# Designing a minibinder for a pyridoxamine 5'-phosphate oxidase domain protein

The target is a bacterial pyridoxamine 5'-phosphate oxidase N-terminal domain-containing protein.

Target sequence: MNLKDFTGVEYINLITYKKDKTPITTPVWVADFSNSLVITTSLNAGKVKRVRNNGQATIYITNQSGSKKLSESIDLKASLIEDVDLKKQAADLIRKKYGMMAKMIMKGPDENRAIIRLEEKGGEK

Starting binder: QNRPASKKFIDEVFSAVKKEADNLSDEAIAKAKEKLTTLEELLDFAIKNDLPPVAELVFKELQ

Here is the predicted structure of the unmutated complex.
Amino acid sequence: MNLKDFTGVEYINLITYKKDKTPITTPVWVADFSNSLVITTSLNAGKVKRVRNNGQATIYITNQSGSKKLSESIDLKASLIEDVDLKKQAADLIRKKYGMMAKMIMKGPDENRAIIRLEEKGGEK
Amino acid sequence: QNRPASKKFIDEVFSAVKKEADNLSDEAIAKAKEKLTTLEELLDFAIKNDLPPVAELVFKELQ
């Protein structure tokens, strides 16, 4: 299983790692972005701190609440999108995917939210 | 509009909050769970704290 198998997936669990390698699993909204995935979260979220600290990420397919494991896991690299225009583009893709609910939930300027990009390790396709 | 949430649904919401709420202390989560008893309050909490999957869960219960 690789990143291509997650195209169009409704929900993922995102696993990020503390410095001591403790895994923290959080369900997230996700959208396709070129050959990568993008997720949105709060700037103050622990997953943002962990991604800044290290780019280790693991994902698997889940249901809305994050309670089910519906696929095997894959390991990816994670990074923050800092560019304002790319951040807006990624946020708009998430809004388009999740519709009216996303427009209500993702109010306010995108500079006040974090976007994490998930891509294959080593930059390989 | 204040629609009471069932105890079971509140437990489900805060189980999801505990998983996703990377920016909230355990104390803050416990206080919110004691205080928030309606679907509207749970939704506002999830939106305010930028918890999209939790907000979606509550929004669908309001449907």
């Amino acid at each position: 299983m690789n990143l291509k198998d997650f195209t169009g997936v409704e929900y993922i669990n995102l696993i990020t790692y503390k410095k001591d390698k403790t895994p923290i699993t959080t369900p997230v909204w996700v959208a396709d972005f070129s050959n990568s995935l993008v997720i949105t979260t709060s700037l103050n979220a622990g997953k943002v701190k962990r991604v800044r600290n290290n780019g280790q990420a693991t994902i698997y397919i889940t249901n809305q609440s994050g309670s089910k494991k519906l696929s095997e896991s894959i390991d990816l690299k994670a990074s923050l999108i800092e560019d304002v225009d790319l951040k807006k583009q990624a946020a708009d893709l998430i809004r388009k995917k999740y519709g009216m609910m996303a427009k209500m939930i993702m109010k306010g300027p995108d500079e006040n939210r974090a976007i994490i990009r998930l891509e294959e390790k080593g930059g390989e396709k | 509009q204040n629609r009471p949430a069932s105890k079971k649904f509140i437990d489900e919401v805060f189980s999801a909050v505990k998983k996703e709420a990377d920016n909230l202390s355990d104390e803050a989560i416990a206080k919110a769970k004691e205080k928030l008893t309606t679907l509207e309050e749970l939704l506002d909490f999830a939106i305010k704290n930028d918890l999209p999957p939790v907000a979606e869960l509550v929004f669908k219960e309001l449907q």

Every structure and binding effect here is computed rather than measured.

## E56→Q/F59→W

Binder E56 hydrogen-bonds to target Y11 and W29, and binder F59 rests on target M101 and M104. What do glutamine and tryptophan do in their places?

The predicted effect is neutral, so the starting binder remains the current lead. Both keep those contacts, and Q56 also reaches target Q64. The hydrogen bonds apparently need no negative charge.

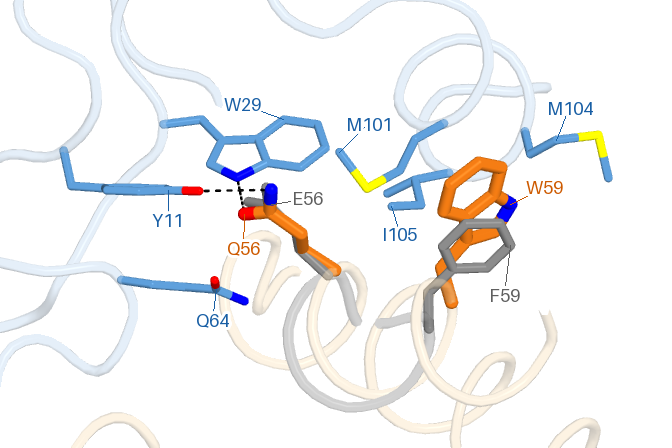
E56→Q/F59→W near target Y11, W29, M101 and M104, with old side chains gray, new ones orange and target residues blue. Dashes in these pictures mark polar contacts in a single prediction; some don't hold up in repeat predictions, and the text doesn't count them.

## I47→V/P52→K/E56→W/K60→H

Binder P52 lies against target W29 and I105, binder E56 bonds to target Y11 and W29, and binder I47 and K60 only graze the surface. How does changing all four fare?

The design ranks lower and has no reliable modelled placement. Lysine may suit proline's nonpolar site poorly, but no single change can be blamed.

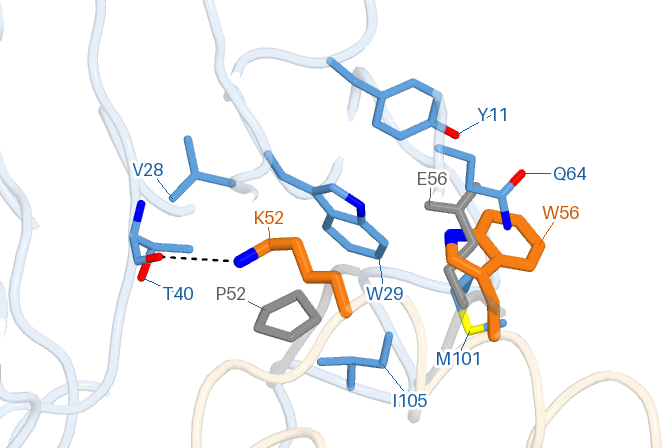
E56→W and P52→K near target Y11, W29 and I105.

## K19→A/D22→E/N23→D/E56→Q

Binder K19 bonds to the target's G66 backbone, binder D22 pairs with target R50, and binder N23 has no steady partner. What if they change alongside E56?

This combination comes out behind in the prediction, its position uncertain. Since Q56 is tolerated earlier, suspicion falls on the other changes.

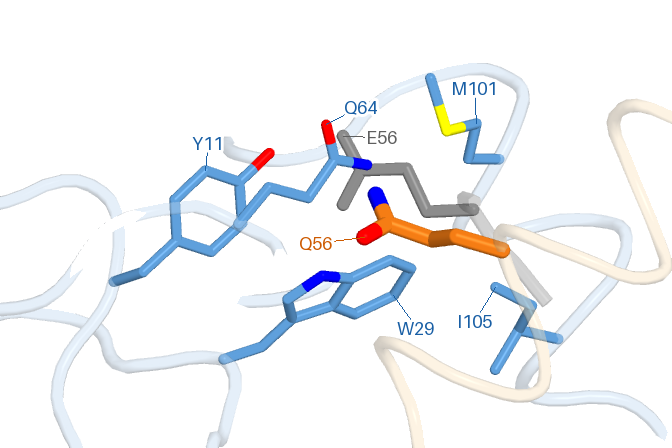
E56→Q beside target Y11, W29 and Q64.

## D22→L/E56→D/F59→M/K60→R

What follows from changing the binder's salt-bridging D22, hydrogen-bonding E56, methionine-facing F59 and peripheral K60 together?

The set is computed to be unfavorable, without a dependable bound structure. Leucine cannot pair with target R50, and the shorter aspartate may not reach target Y11 and W29.

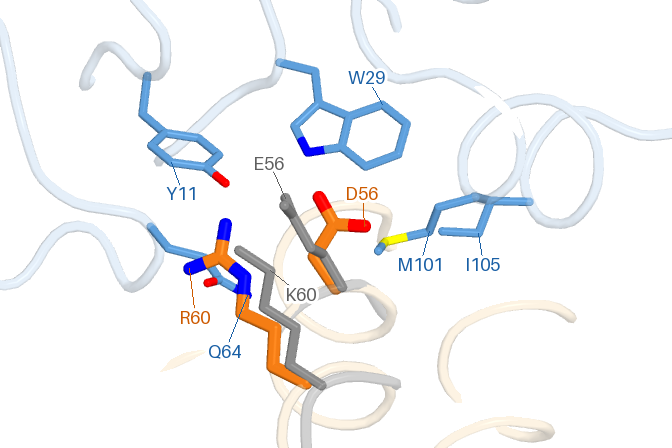
E56→D and K60→R, overlaid on the earlier design's pose, near target Y11, W29 and Q64.

## E20→W/D22→R

Binder E20 brushes target T26 and K47, while binder D22 pairs with target R50. How do tryptophan and arginine compare?

The predicted effect is negative, and the binding geometry is unresolved. One plausible cause is repulsion between the new arginine and target R50.

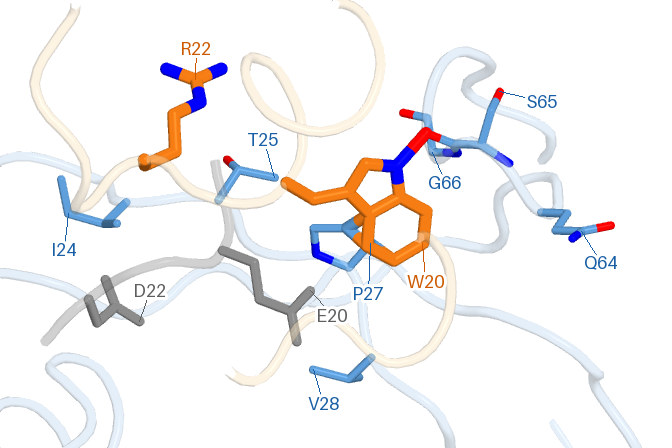
E20→W/D22→R with target I24, T25, P27 and G66.

## E20→S

What if binder E20, with its faint contact to target T26 and K47, shrinks to serine on its own?

The design comes out far ahead in the prediction and becomes the current lead. S20 settles against target T26, and binder D50 gains a salt bridge to target K47, although some packing on target S42 and W29 is lost. A smaller side chain may let this version of the binder seat more comfortably.

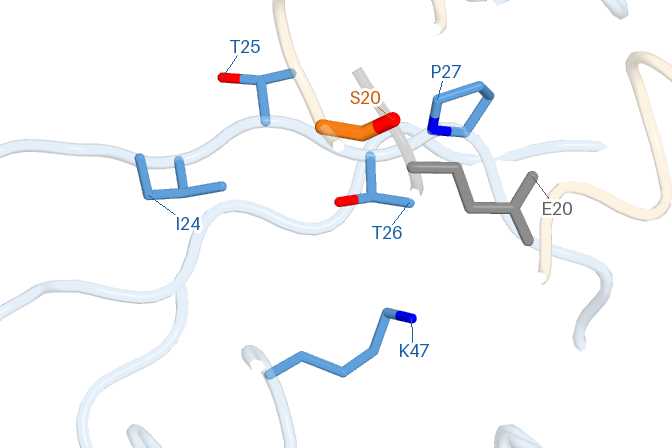
E20→S beside target T26, P27 and K47.

## K19→T/I47→H/D50→L/P53→I

Binder K19 now skims the surface, I47 meets target I105, and D50 bonds to target T41, S42 and K47. Binder P53 covers target Y11, P27, V28, W29 and Q64. What does replacing them do?

The design ranks far lower. T19 stays marginal, H47 bonds to the target's I105 backbone, and L50 trades polar bonds for packing. I53 keeps only target Y11 and Q64. The losses at binder positions 50 and 53 may outweigh the gains.

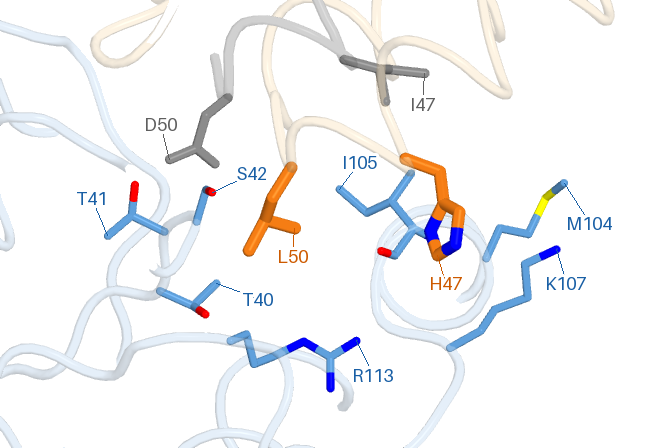
D50→L and I47→H near target T41, S42 and I105.

## I47→S/V54→A/E56→D/L57→V

Binder I47, E56 and L57 lean on target I105, Y11 and Q64 respectively, while binder V54 makes only glancing contact. What happens when all four get smaller?

The changes are expected to reduce affinity sharply, and no trustworthy complex emerges. Shortening so many side chains probably leaves gaps in the interface.

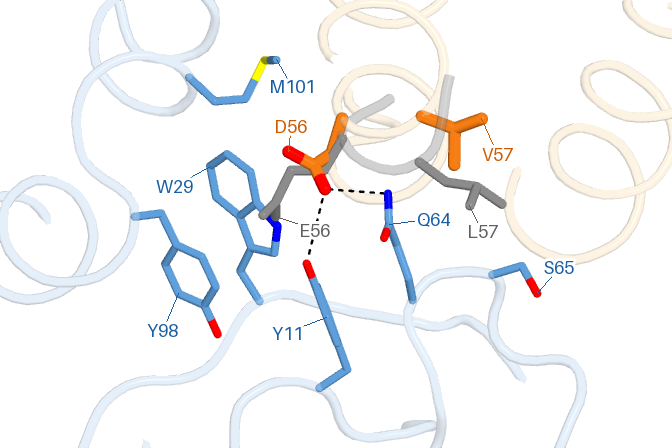
E56→D and L57→V near target Y11, W29 and Q64.

## S20→E/E56→Q

Binder S20 sits against target T26, and binder E56 bonds to target Y11 and W29 close to the like-charged target E10. What if glutamate returns at 20 while 56 loses its charge?

This design falls far behind in the prediction, with no clear placement. Undoing the helpful serine is the likelier cause in this background.

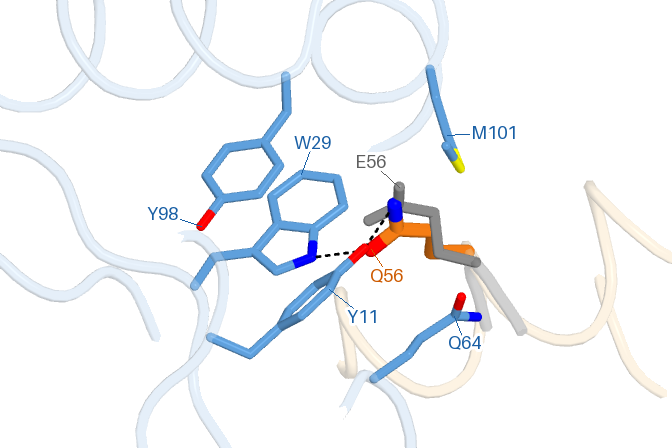
E56→Q among target Y11, W29, Y98 and M101.

## D22→E/N23→H

Binder D22 pairs with target R50, and binder N23 hovers by target N44, G46 and K49. How does this loop respond to larger residues?

The predicted effect is negative. E22 keeps the salt bridge and adds packing against target K18 and I24, while H23 finds no lasting partner. These contacts do not readily explain the decline.

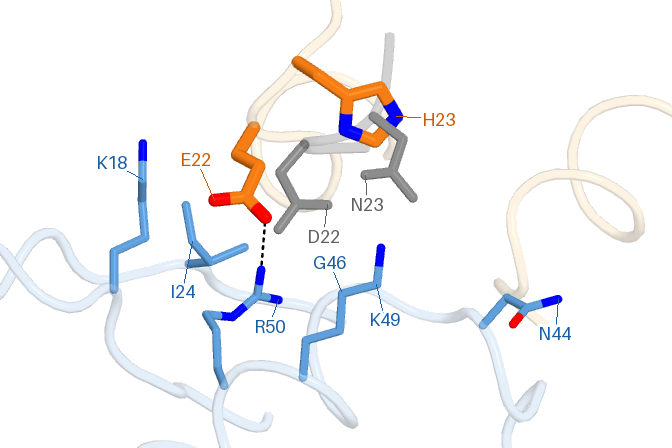
D22→E/N23→H near target K18, I24, N44 and R50.

## K19→S/D22→Q

Binder K19 lightly touches target I24, T25 and G66, near binder D22's salt bridge. What does making both neutral do?

The pair is computed to be strongly unfavorable. S19 bonds to the target's T25 backbone, but Q22 holds no steady contact, suggesting that the charge pairing with target R50 matters.

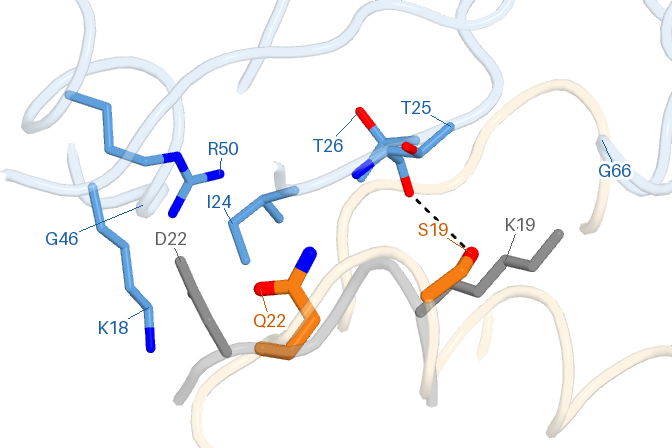
K19→S/D22→Q with target T25, R50 and G66.

## D50→F/P53→N/E56→Q/L57→I

Binder D50 bonds to target T41, S42 and K47, while binder P53, E56 and L57 cover the patch around target Y11, W29 and Q64. What comes of an aromatic ring, two amides and an isoleucine?

The design ranks higher and becomes the current lead. F50 spreads across target T40, T41, S42, I105, M106 and R113. N53 bonds to the target's Q64 backbone, Q56 adds a bond to that same residue, and I57 extends to target S65. Broader nonpolar packing, new hydrogen bonds and less repulsion from target E10 may all contribute, but their shares cannot be separated.

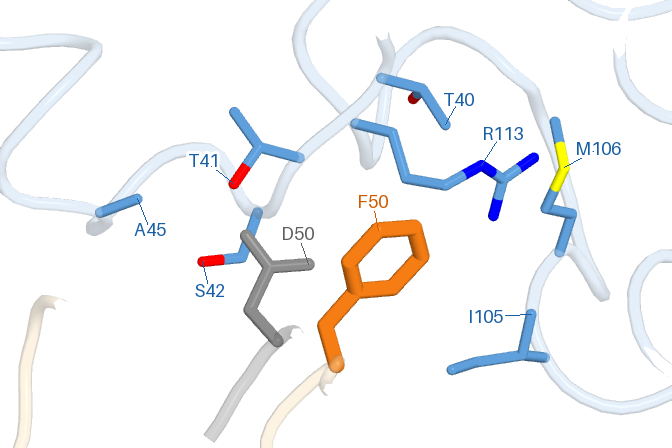
D50→F among target T40, T41, I105, M106 and R113.

## F50→Q/N53→Y

Binder F50 nestles by target I105 and M106, and binder N53 engages target Y11 and Q64. What if the first becomes an amide and the second aromatic?

The predicted effect is strongly negative, and the binder cannot be placed reliably. Glutamine may forfeit the ring's packing, while tyrosine may crowd its site.

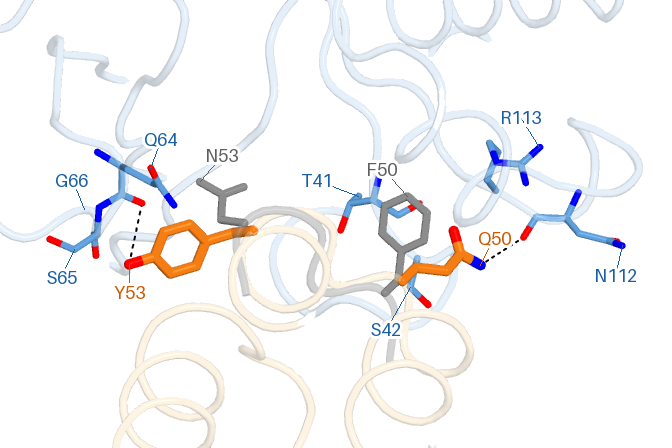
F50→Q/N53→Y near target T41, S42, Q64 and R113.

## K8→E/S20→E

Binder K8 has no steady target contact, and binder S20 now only grazes target T26 and P27. How does glutamate fare at both?

The pair is expected to enhance affinity, making this the current lead. E20 packs against target P27, binder N53 gains a hydrogen bond to target W29, and binder E8 remains unengaged. The preference at 20 may have shifted with the remodelled interface, or E8 may help through overall charge.

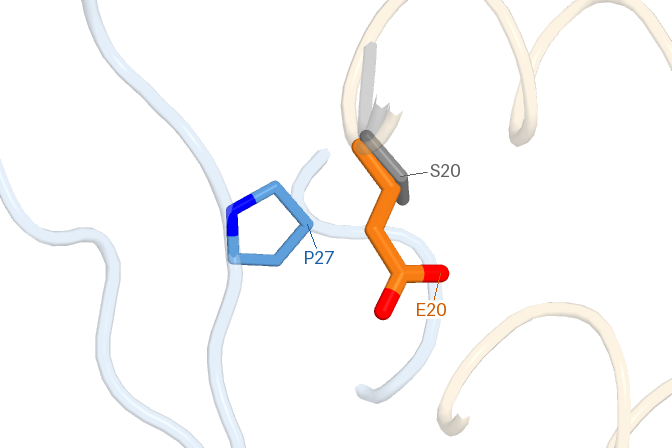
S20→E beside target P27.

## K19→Y/P52→E

Binder K19 lies along target G66 and S67, and binder P52 against target W29 and I105. What do tyrosine and glutamate bring?

The design comes out far behind in the prediction. Both retain those contacts, and E52 even forms a salt bridge with target R113. However, binder F50 loses target T40 and I105, and binder N23 loses packing on target N44. Proline's rigidity may help position the neighboring loop.

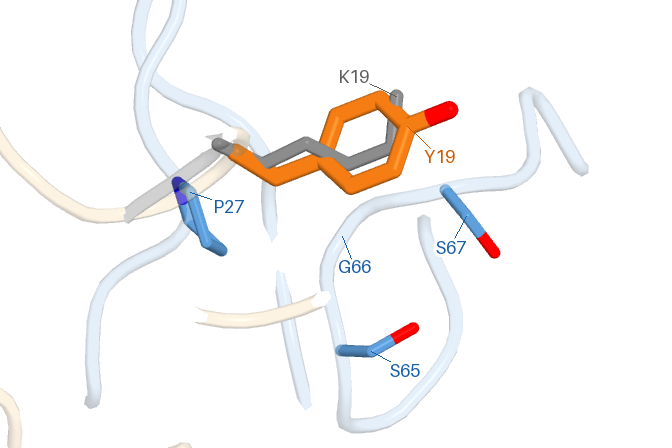
K19→Y near target G66 and S67.

## F50→D/N53→I

Binder F50 contacts target T40, T41, I105, M106 and R113, while binder N53 bonds to target W29 and Q64. What if 50 turns polar and 53 nonpolar?

The exchange is computed to be highly unfavorable. D50 bonds to target S42 and R113, and I53 packs widely, including on target P27, V28 and W29. These contacts seem a poor substitute for the ring's packing and the amide's hydrogen bonds.

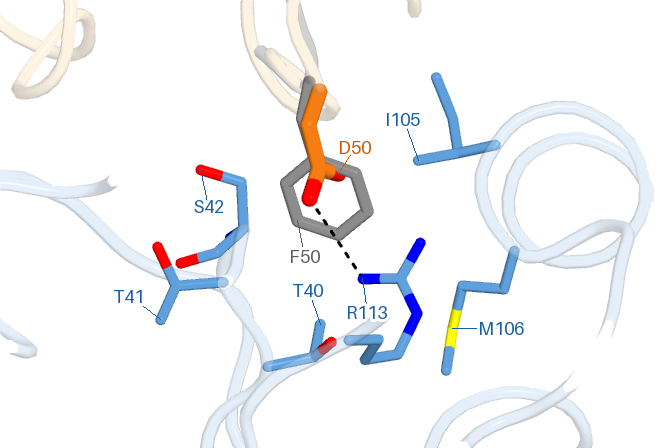
F50→D among target S42, I105, M106 and R113.

## K19→A/E20→D/F50→D/I57→L

Binder K19, E20, F50 and I57 rest on target G66, P27, M106 and S65 respectively, among other contacts. What happens when the first three shrink and the fourth becomes leucine?

The design ranks far lower, with no credible bound arrangement. Lost packing at several sites is a reasonable guess.

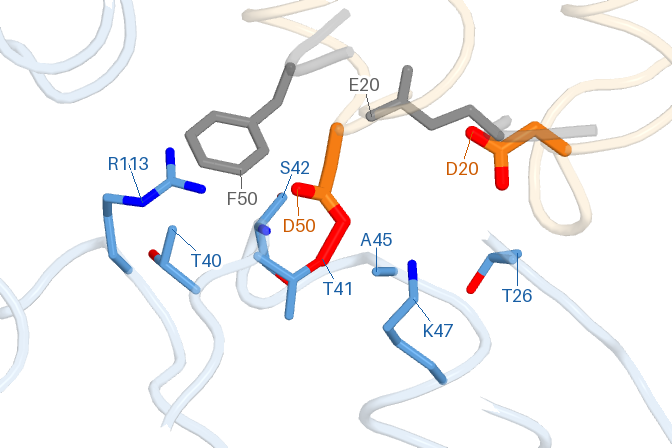
F50→D and E20→D near target T26, S42, K47 and R113.

## What the target wants

The best design overall carries K8→E/D50→F/P53→N/E56→Q/L57→I, with position 20 back at its original glutamate. It comes out far ahead of the start in the prediction, and its interface is modelled with confidence.

Final binder: QNRPASKEFIDEVFSAVKKEADNLSDEAIAKAKEKLTTLEELLDFAIKNFLPNVAQIVFKELQ

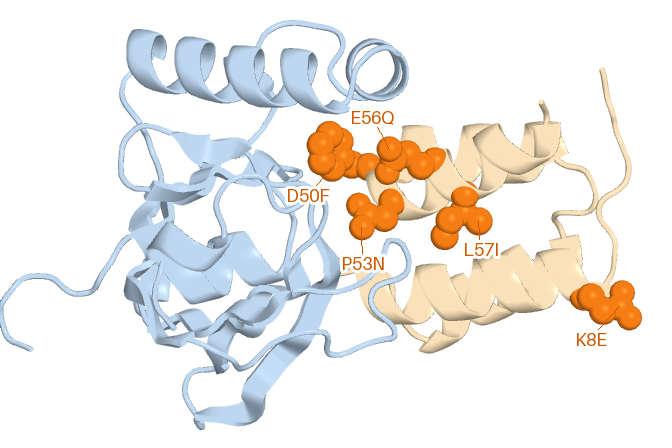
The final complex, with the target pale blue, the binder pale orange and side chains that differ from the start as orange spheres.

The predictions favor phenylalanine at binder position 50, against target T40, T41, I105, M106 and R113, together with amides at 53 and 56 that hydrogen-bond to target Y11, W29 and Q64. These arrive as a group with binder I57, which packs against target Q64 and S65. Around them, nonpolar binder I47, P52, A55 and F59 cover target W29 and the methionine-rich stretch from M100 to I105.

On the other side of the interface, they favor aspartate at binder position 22, paired with target K47 and R50, and asparagine at 23, bonded to target N44. Binder K19 lies along target G66 and S67, while the choice between serine and glutamate at binder position 20 appears to depend on the rest of the sequence.

The predictions disfavor designs that replace binder D22, put a charge in place of P52, exchange F50 for a polar residue, or shorten position 56 to aspartate. Each caution comes from changes made in combination, so none is established for one residue alone.